# Tuning a minibinder against MraZ

The target is the transcriptional regulator MraZ from Pseudomonadota.

Target sequence: MFRGEFSLTIDSKGRLAVPSRYRERLSEACGGKLVTTISLMNRCLCVYPFPQWQTLEDELKVLPALDRKAQSISHLLIGHASECDMDSHGRILVPQKLRKFAGLDKHVSMVGMVHRFELWDEAAWASTRDTLLGQVPDLLDEPSEALSSLVL

Starting binder: SEEEEKARQRAQILLMIFQFLLKQAKKGDEEAIEDMEEVLEIAKERGKKNPLMRKLYEVLKKIFDKFKKKKAAKEAKKGSQ

Structure prediction before any mutation:
């Protein structure tokens, strides 16, 4: 569903324009209904079309449903979740608390991650990408076969 | 198909959670180790019916075994001092 990177700007009220290619897919898939939450692994935001958000919620209910750590993951993801439907001009509003978490000020990188897209501070994304590229041999020693098979 | 994409999303969600738990386990969180075992069992069970989930289980199992081997080696060094 979502692939590629886009350089965008976010205004002082927290509005950003979704790229036109993503707008068409979002209109077809979910009528522009979106959920934004934090990333567990990075200082960025994750934006899900509502059907994909429901799949995530369903997985959190079964994984590891018998354990406190799963409740902590749910509190982080669901507790920070905000519905941020796309408006008639193709823009979404990112709440201030989420912008502060991810350090979103003006320049934003939107990164497609197949079933969701991510919102990063542009400089932070550039730095993260450079660090990851420098660590490719080390990354191959950790879950590389799974990542290759799952198209991460 | 829609069902194949949902299965890929579920696999990605399991991987994300396992990676988060592995980070916690490397910091000394013993409960995260137990939680990783739960994720492995879910992936194993789902892998009986889904080839993608079986591939995920096999990779997660290798990562988990490598983590446990490293952890056991560190404990053996401390015990010998």
């Amino acid at each position: 569903m979502f692939r590629g990177e886009f350089s965008l700007t976010i205004d002082s009220k927290g509005r950003l324009a979704v790229p036109s290619r993503y707008r068409e897919r979002l209109s077809e898939a979910c009528g522009g209904k979106l959920v934004t939450t934090i990333s567990l692994m990075n200082r960025c935001l994750c934006v899900y079309p509502f059907p994909q958000w429901q799949t995530l919620e369903d997985e959190l209910k079964v994984l590891p449903a018998l354990d406190r750590k799963a409740q902590s993951i749910s509190h982080l993801l669901i507790g920070h979740a905000s519905e941020c439907d796309m408006d008639s001009h193709g823009r979404i509003l990112v709440p201030q608390k989420l912008r502060k978490f991810a350090g979103l000020d003006k320049h934003v990188s939107m990164v497609g991650m197949v079933h969701r897209f991510e919102l990063w501070d542009e400089a932070a994304w550039a730095s993260t990408r450079d660090t990851l590229l420098g660590q490719v041999p080390d990354l191959l020693d950790e879950p590389s076969e799974a990542l290759s098979s799952l198209v991460l | 198909s829609e069902e194949e994409e949902k299965a890929r999303q579920r696999a990605q969600i399991l991987l994300m959670i396992f990676q988060f738990l592995l980070k916690q386990a490397k910091k000394g969180d013993e409960e995260a180790i137990e939680d990783m075992e739960e994720v492995l069992e879910i992936a194993k069970e789902r892998g009986k019916k889904n080839p993608l989930m079986r591939k995920l289980y096999e990779v997660l199992k290798k990562i988990f075994d490598k983590f446990k081997k490293k952890k056991a080696a560190k404990e053996a060094k401390k015990g010998s001092q």

All structures and binding effects described here are computed predictions, not experimental measurements.

## Helices 1 and 2 against the target

Step 1. What happens when the binder takes I13->M and F20->Y in helix 1, with D35->N in helix 2?

Prediction: It ranks far worse than the starting design, which remains the baseline. Originally, I13 lies against target T55, L56 and E59, F20 against target L40, M41 and I73, and D35 against target K69. The variant has no reliable placement, so the contacts cannot single out a cause.

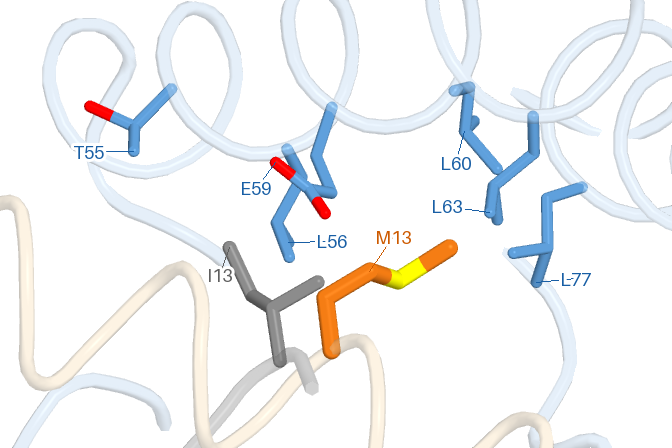
Binder I13->M near target T55, L56 and E59, with the old side chain gray, the new one orange and target residues blue. Dashes in these pictures mark polar contacts in a single prediction; the text counts only contacts that most of the models share.

Step 2. How does the binder fare with L14->Y and L15->H in helix 1, plus D35->E?

Prediction: The variant ranks worse. Y14 keeps leucine's contact with target L63 and adds a hydrogen bond to target E59, H15 remains peripheral, and E35 still meets target K69. Although new polar contacts appear elsewhere, binder E31 loses its salt bridge to target R68 and binder I42 leaves target L63. The bulkier tyrosine may displace helix 2.

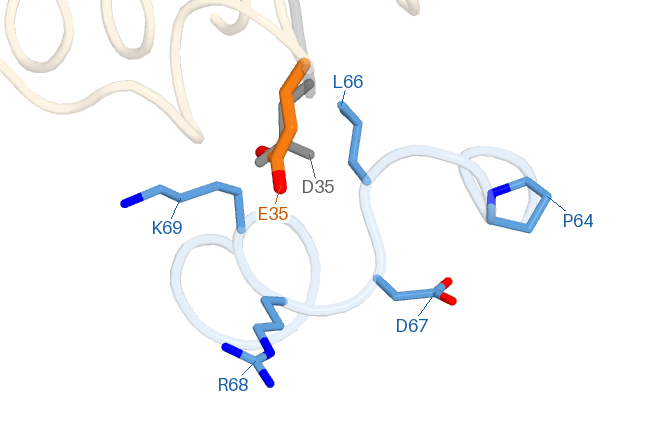
Binder D35->E beside target D67, R68 and K69.

Step 3. What follows from binder F20->M and K23->G in helix 1, with K62->R and I63->A in helix 3?

Prediction: This combination ranks far worse, with no dependable bound structure. The helix 3 positions have little contact to lose, whereas F20 and K23 both rest on target M41. Removing the ring and the long lysine chain could uncover that patch, and glycine may also loosen the helix.

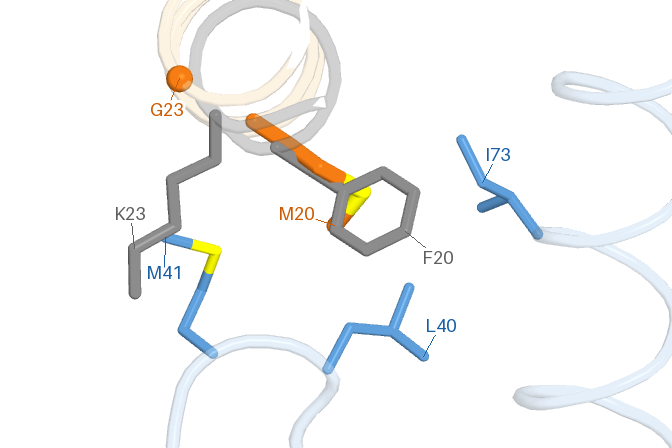
Binder F20->M and K23->G with target L40, M41 and I73.

Step 4. Suppose the binder takes K6->D and R8->M in helix 1 and R46->H in helix 2. Where does it rank?

Prediction: It ranks far worse, and its position on the target is uncertain. K6 and R8 only graze the target in the baseline, but R46 forms a salt bridge with target E59. Histidine is shorter and mostly neutral, so losing that pairing is one plausible cost.

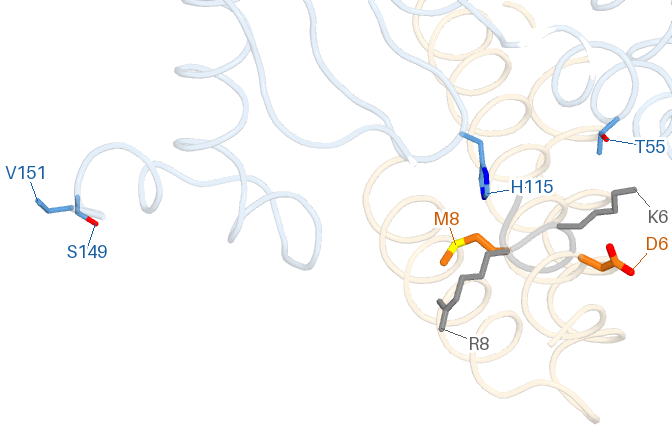
Binder R8->M and K6->D near target T55, H115 and S149.

Step 5. What about binder R10->N and K26->R in helix 1, with D35->N and I42->F in helix 2?

Prediction: The design ranks far worse and yields no trustworthy complex. Asparagine cannot reproduce R10's salt bridge to target E59, and phenylalanine may crowd the place where I42 meets target L63. D35->N also removes a negative charge beside target K69, while K26 has no lasting contact to give up.

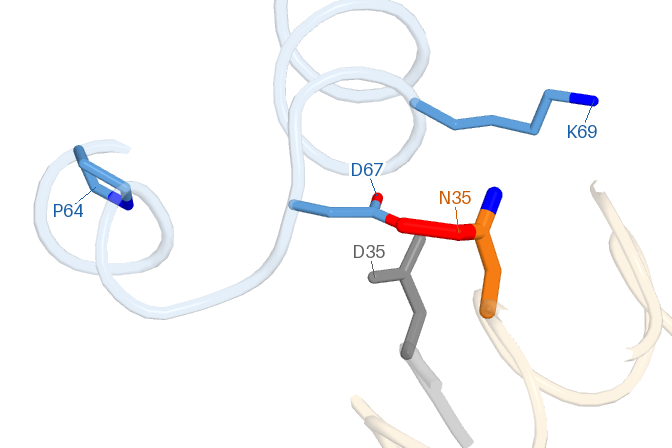
Binder D35->N near target P64, D67 and K69.

Step 6. What does reversing a single binder charge, K23->E, do?

Prediction: The ranking is about the same, and the baseline keeps K23. Glutamate rests on target M41 as lysine does, although binder F20 loses its contact with that methionine. This suggests that the carbon portion of side chain 23 matters more here than its charge.

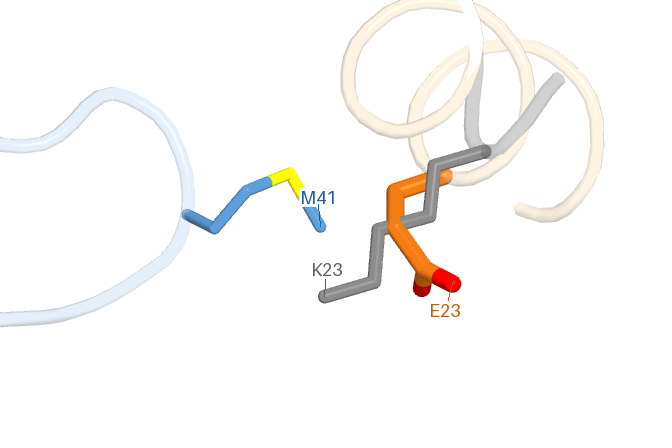
Binder K23->E next to target M41.

## The helix 1 face and its flanks

Step 7. How do binder R8->S and K26->N in helix 1, R46->F in helix 2 and K55->T in helix 3 compare with the baseline?

Prediction: Together they rank far worse, leaving the binding geometry unresolved. Of the original residues, only R46 makes a substantial contact, its salt bridge to target E59; R8 and K55 merely brush target S149. As in step 4, removing a partner of that glutamate is a possible cause, though it is not isolated.

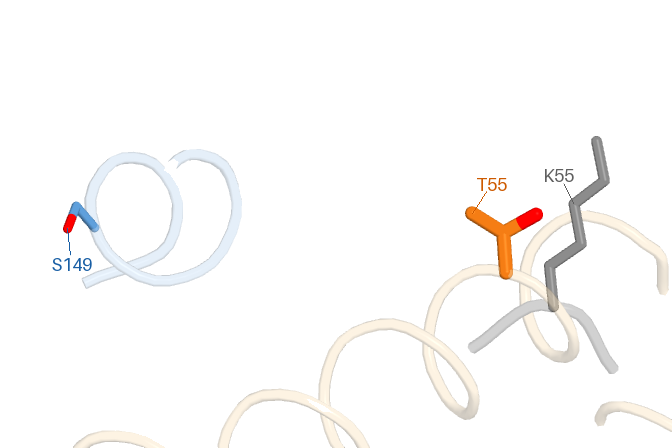
Binder K55->T beside target S149.

Step 8. What comes of binder Q9->D and R10->I in helix 1, E31->P in helix 2 and L56->G in helix 3?

Prediction: The result ranks far worse and cannot be placed with confidence. In the baseline, Q9 hydrogen-bonds to the backbone of target Q52, while R10 and E31 pair with target E59 and R68, respectively. Both of those binder charges disappear, and proline and glycine may destabilize their helices as well.

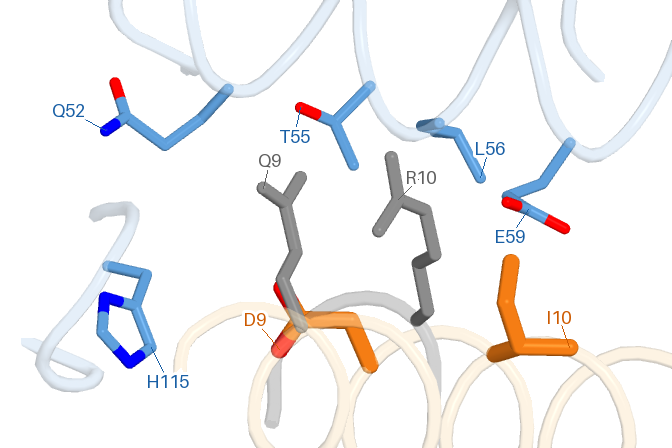
Binder Q9->D and R10->I with target Q52, T55, E59 and H115.

Step 9. Where do A11->N, L14->R and M16->F in helix 1, plus L52->Y in helix 3, leave the binder?

Prediction: It ranks far worse, and no convincing arrangement emerges. Beforehand, binder L14, M16 and L52 touch target L63, L40 and L150, respectively, with A11 just reaching target L150. These leucines may accommodate the added charge or bulk poorly, but the responsible substitution is unknown.

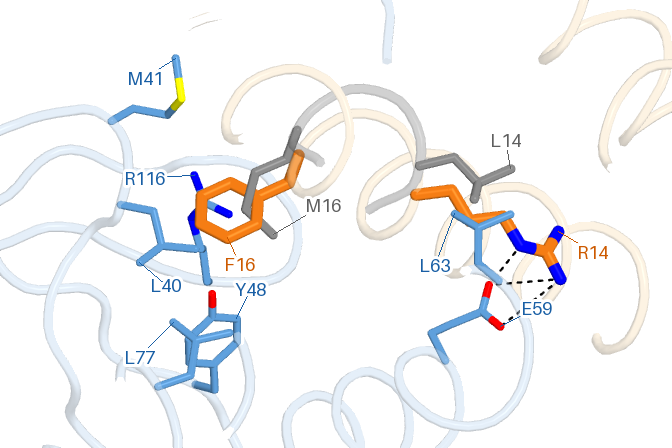
Binder M16->F and L14->R near target L40, M41, E59 and L63.

Step 10. What is the effect of Q9->V, Q12->S and F20->Y, all in binder helix 1?

Prediction: This version ranks worse. V9 still sits against target Q52, T55 and H115, but its side chain cannot hydrogen-bond to the Q52 backbone. S12 gives up a hydrogen bond to target H115, while Y20 preserves the contacts of F20. The lost bonds may outweigh a new one from binder K23 to the backbone of target M41.

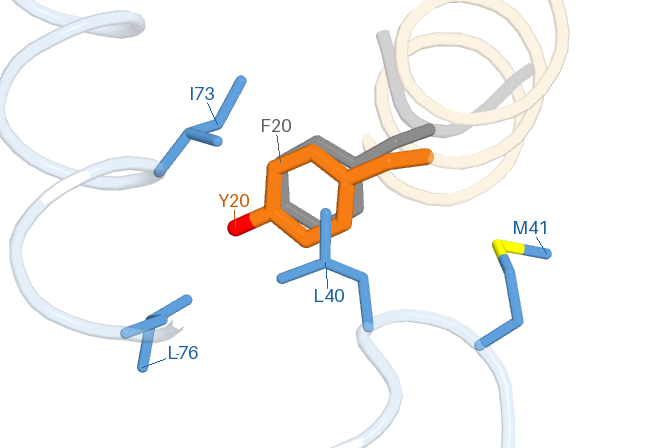
Binder F20->Y among target L40, M41, I73 and L76.

Step 11. What if the binder combines Q9->Y and Q12->S with E31->D?

Prediction: The combination ranks better and becomes the baseline. Y9 retains both the hydrogen bond to the target Q52 backbone and the packing against target Q52, T55 and H115. The shorter S12 and D31 largely withdraw from target H115 and R68, while binder D35 gains a hydrogen bond to the backbone of target K69. Since step 10 also contains S12, a broad ring with a polar tip at position 9 is a plausible source of the gain, though other substitutions differ too.

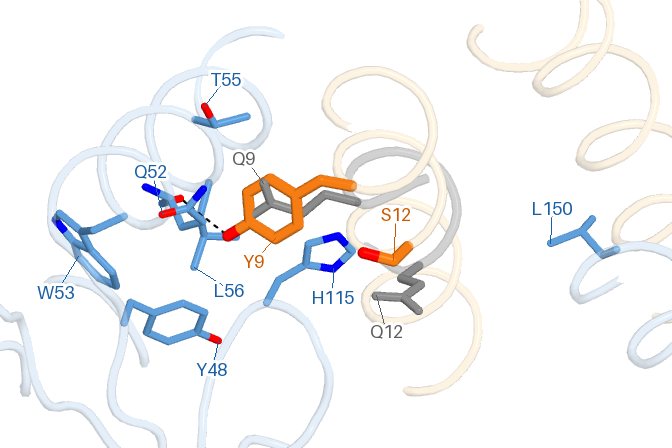
Binder Q9->Y and Q12->S near target Q52, T55 and H115.

## Around the target's L40 and D67 loops

Step 12. How does binder M16->Y, in helix 1, fare by itself?

Prediction: It ranks better and is carried forward. In the step 11 baseline, M16 only skims target Y48, L56, L77 and R116. Tyrosine settles against target loop residues L40 and M41 and hydrogen-bonds to the L40 backbone. This lone substitution earns the credit, probably because it satisfies both the loop's nonpolar side chains and its polar backbone.

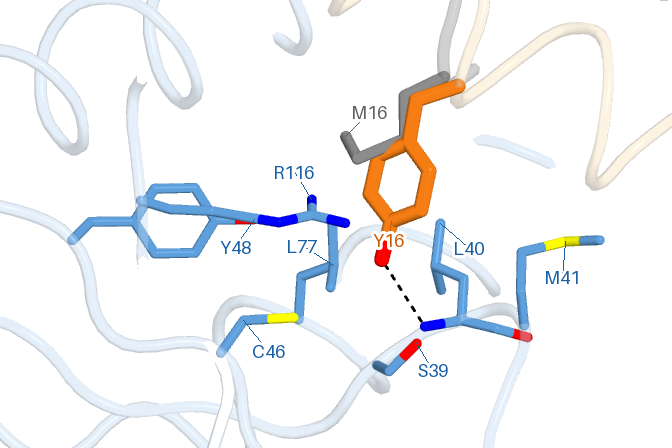
Binder M16->Y with target L40, M41, Y48 and R116.

Step 13. What results from binder F20->Y and K23->R in helix 1, with D35->A and E38->H in helix 2?

Prediction: The design ranks better, and all four substitutions join the baseline. Y20 keeps the packing on target L40, M41 and I73, and R23 keeps lysine's hydrogen bond to the target M41 backbone. A35 leaves target L66 but stays against K69. Where E38 touches target A65, H38 meets target P64 and D67, hydrogen-bonding to the latter. Binder L21, A32 and I42 also gain contacts with target I73, K69 and V62, respectively. Removing two acidic groups near target D67 may let helix 2 fit more closely, though no substitution is tested alone.

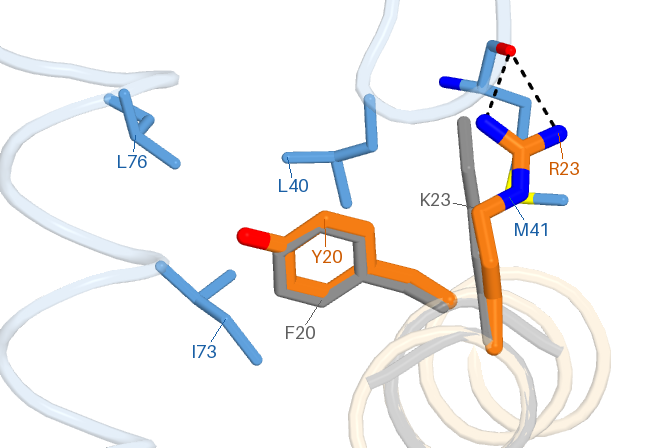
Binder F20->Y and K23->R beside target L40, M41 and I73.

Step 14. How does the binder respond to Q19->G in helix 1, with H38->Y and R46->N in helix 2?

Prediction: It ranks worse than the step 13 baseline. Y38 still covers target P64 and D67 but lacks histidine's hydrogen bond, and N46 loses the salt bridge to target E59. Binder E34 also comes near target D67, which may add repulsion. Position 19 stays marginal to the interface, although glycine could weaken its helix.

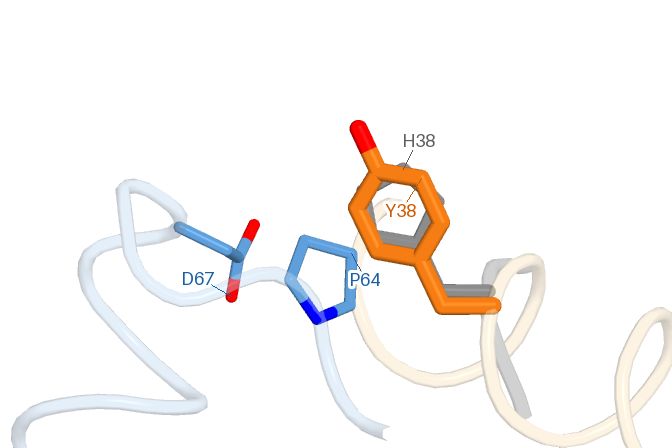
Binder H38->Y next to target P64 and D67.

Step 15. What happens with binder R10->S and Y16->L, plus D29->Q in the loop after helix 1?

Prediction: These substitutions rank worse and are dropped. S10 and Q29 replace salt bridges to target E59 and K69 with hydrogen bonds. L16 loses the bond to the target L40 backbone and scarcely reaches M41. Each exchange could reduce predicted affinity, and the last fits the lesson of step 12.

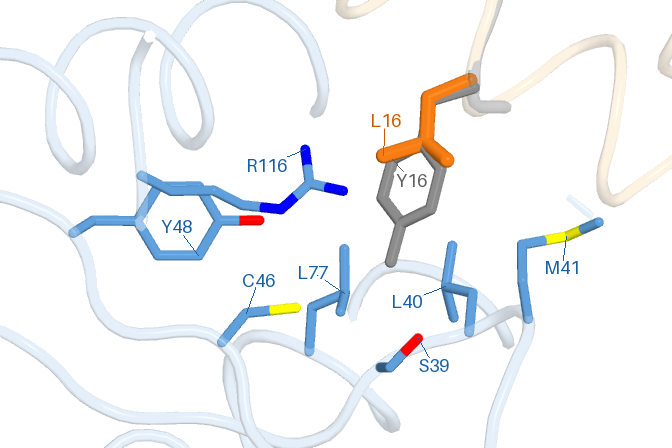
Binder Y16->L near target S39, L40 and M41.

## The target's K69 and L150 surfaces

Step 16. Where does the binder stand with L21->A in helix 1, A35->S in helix 2 and K55->M in helix 3?

Prediction: It ranks about level with the baseline, which stays unchanged. A21 gives up leucine's contacts with target K69 and I73, but S35 adds hydrogen bonds to target D67 and the backbone of target A70. Position 55 loses only glancing contacts. Elsewhere, binder I17 gains target L60 and binder V59 leaves target A146, so gains and losses may cancel.

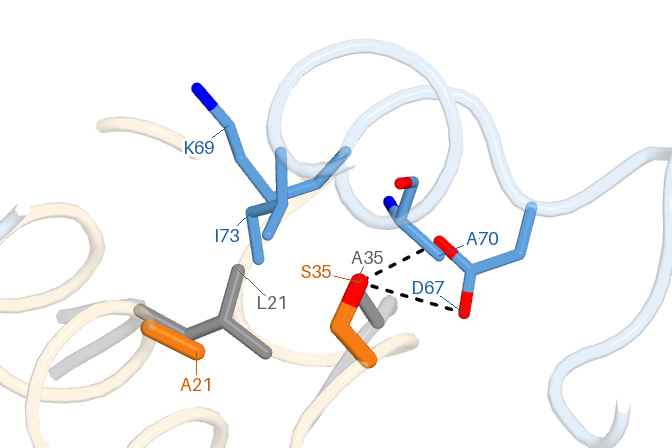
Binder A35->S and L21->A with target D67, K69, A70 and I73.

Step 17. What do L15->P in helix 1, D29->S in the loop and L56->Y in helix 3 do to the binder?

Prediction: The variant ranks far worse, without a credible docked structure. L15 hardly contacts target L147, but proline there could break the main binding helix. Serine also removes the charge that pairs D29 with target K69, and tyrosine may not fit where binder L56 meets target L150.

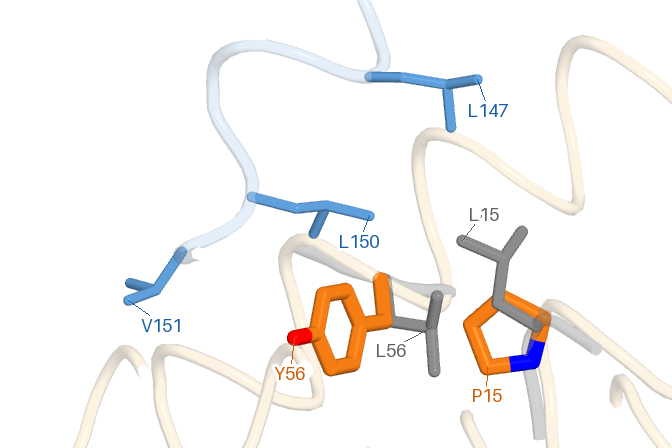
Binder L56->Y and L15->P, overlaid on the earlier design's pose, near target L147, L150 and V151.

Step 18. How do binder L21->Y, R23->Y, D29->W and L52->E fare together?

Prediction: They rank worse and are not kept. Y21 holds target I73 but loses K69, and Y23 touches target M41 without the backbone hydrogen bond. W29 trades the salt bridge to target K69 for a faint contact with target Q71, while E52 brings a charge against target L150. Binder H38 also loses its bond to target D67. The added rings apparently fail to repay the lost polar contacts.

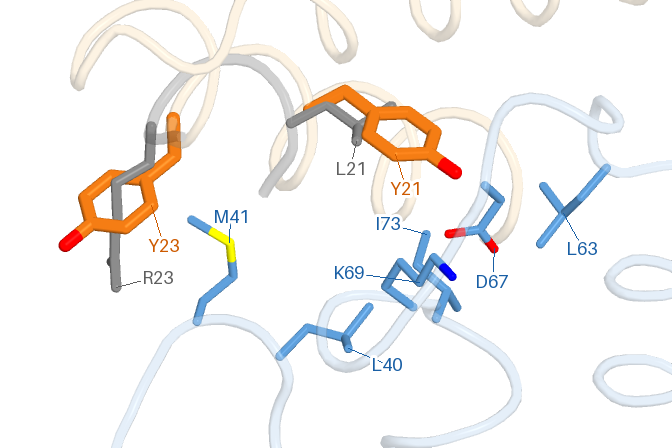
Binder L21->Y and R23->Y near target M41, K69 and I73.

## The whole interface

The best design comes from step 13 and ranks far better than the start. It carries Q9->Y, Q12->S, M16->Y, F20->Y, K23->R, E31->D, D35->A and E38->H, and its interface is predicted with confidence.

Final binder: SEEEEKARYRASILLYIFQYLLRQAKKGDEDAIEAMEHVLEIAKERGKKNPLMRKLYEVLKKIFDKFKKKKAAKEAKKGSQ

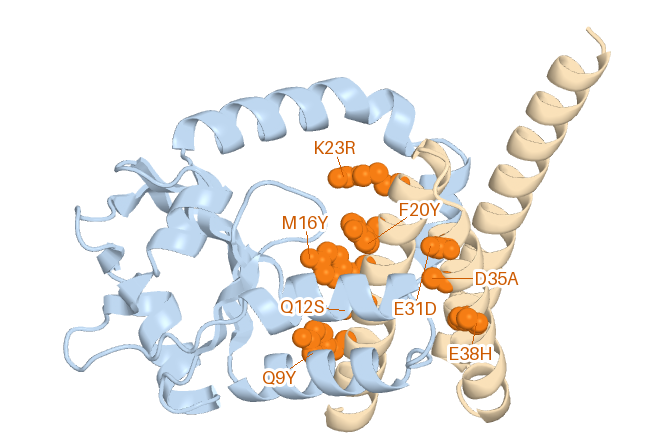
The final complex, with the target pale blue, the binder pale orange and side chains that differ from the start as orange spheres.

The predictions favor a helix 1 that combines packing with hydrogen bonds to the target's backbone. Binder Y16 at target L40 has the clearest support, and binder Y9 at target Q52 and R23 at target M41 follow the same pattern. Binder I13, I17, Y20 and L21 supply nonpolar surface, supported by I42 in helix 2 and L56 and V59 in helix 3.

Around that core, the favored design sets positive R10 and R46 against target E59, and negative D29 against target K69. Near target D67, it uses a small neutral residue at binder position 35 and a hydrogen-bonding histidine at 38.

The predictions argue against removing those salt bridges, dropping the hydrogen-bonding groups at binder positions 9 and 16, placing bulky or charged residues at 14, or putting proline or glycine within the helices. These cautions are inferences, since each comes from substitutions made in combination.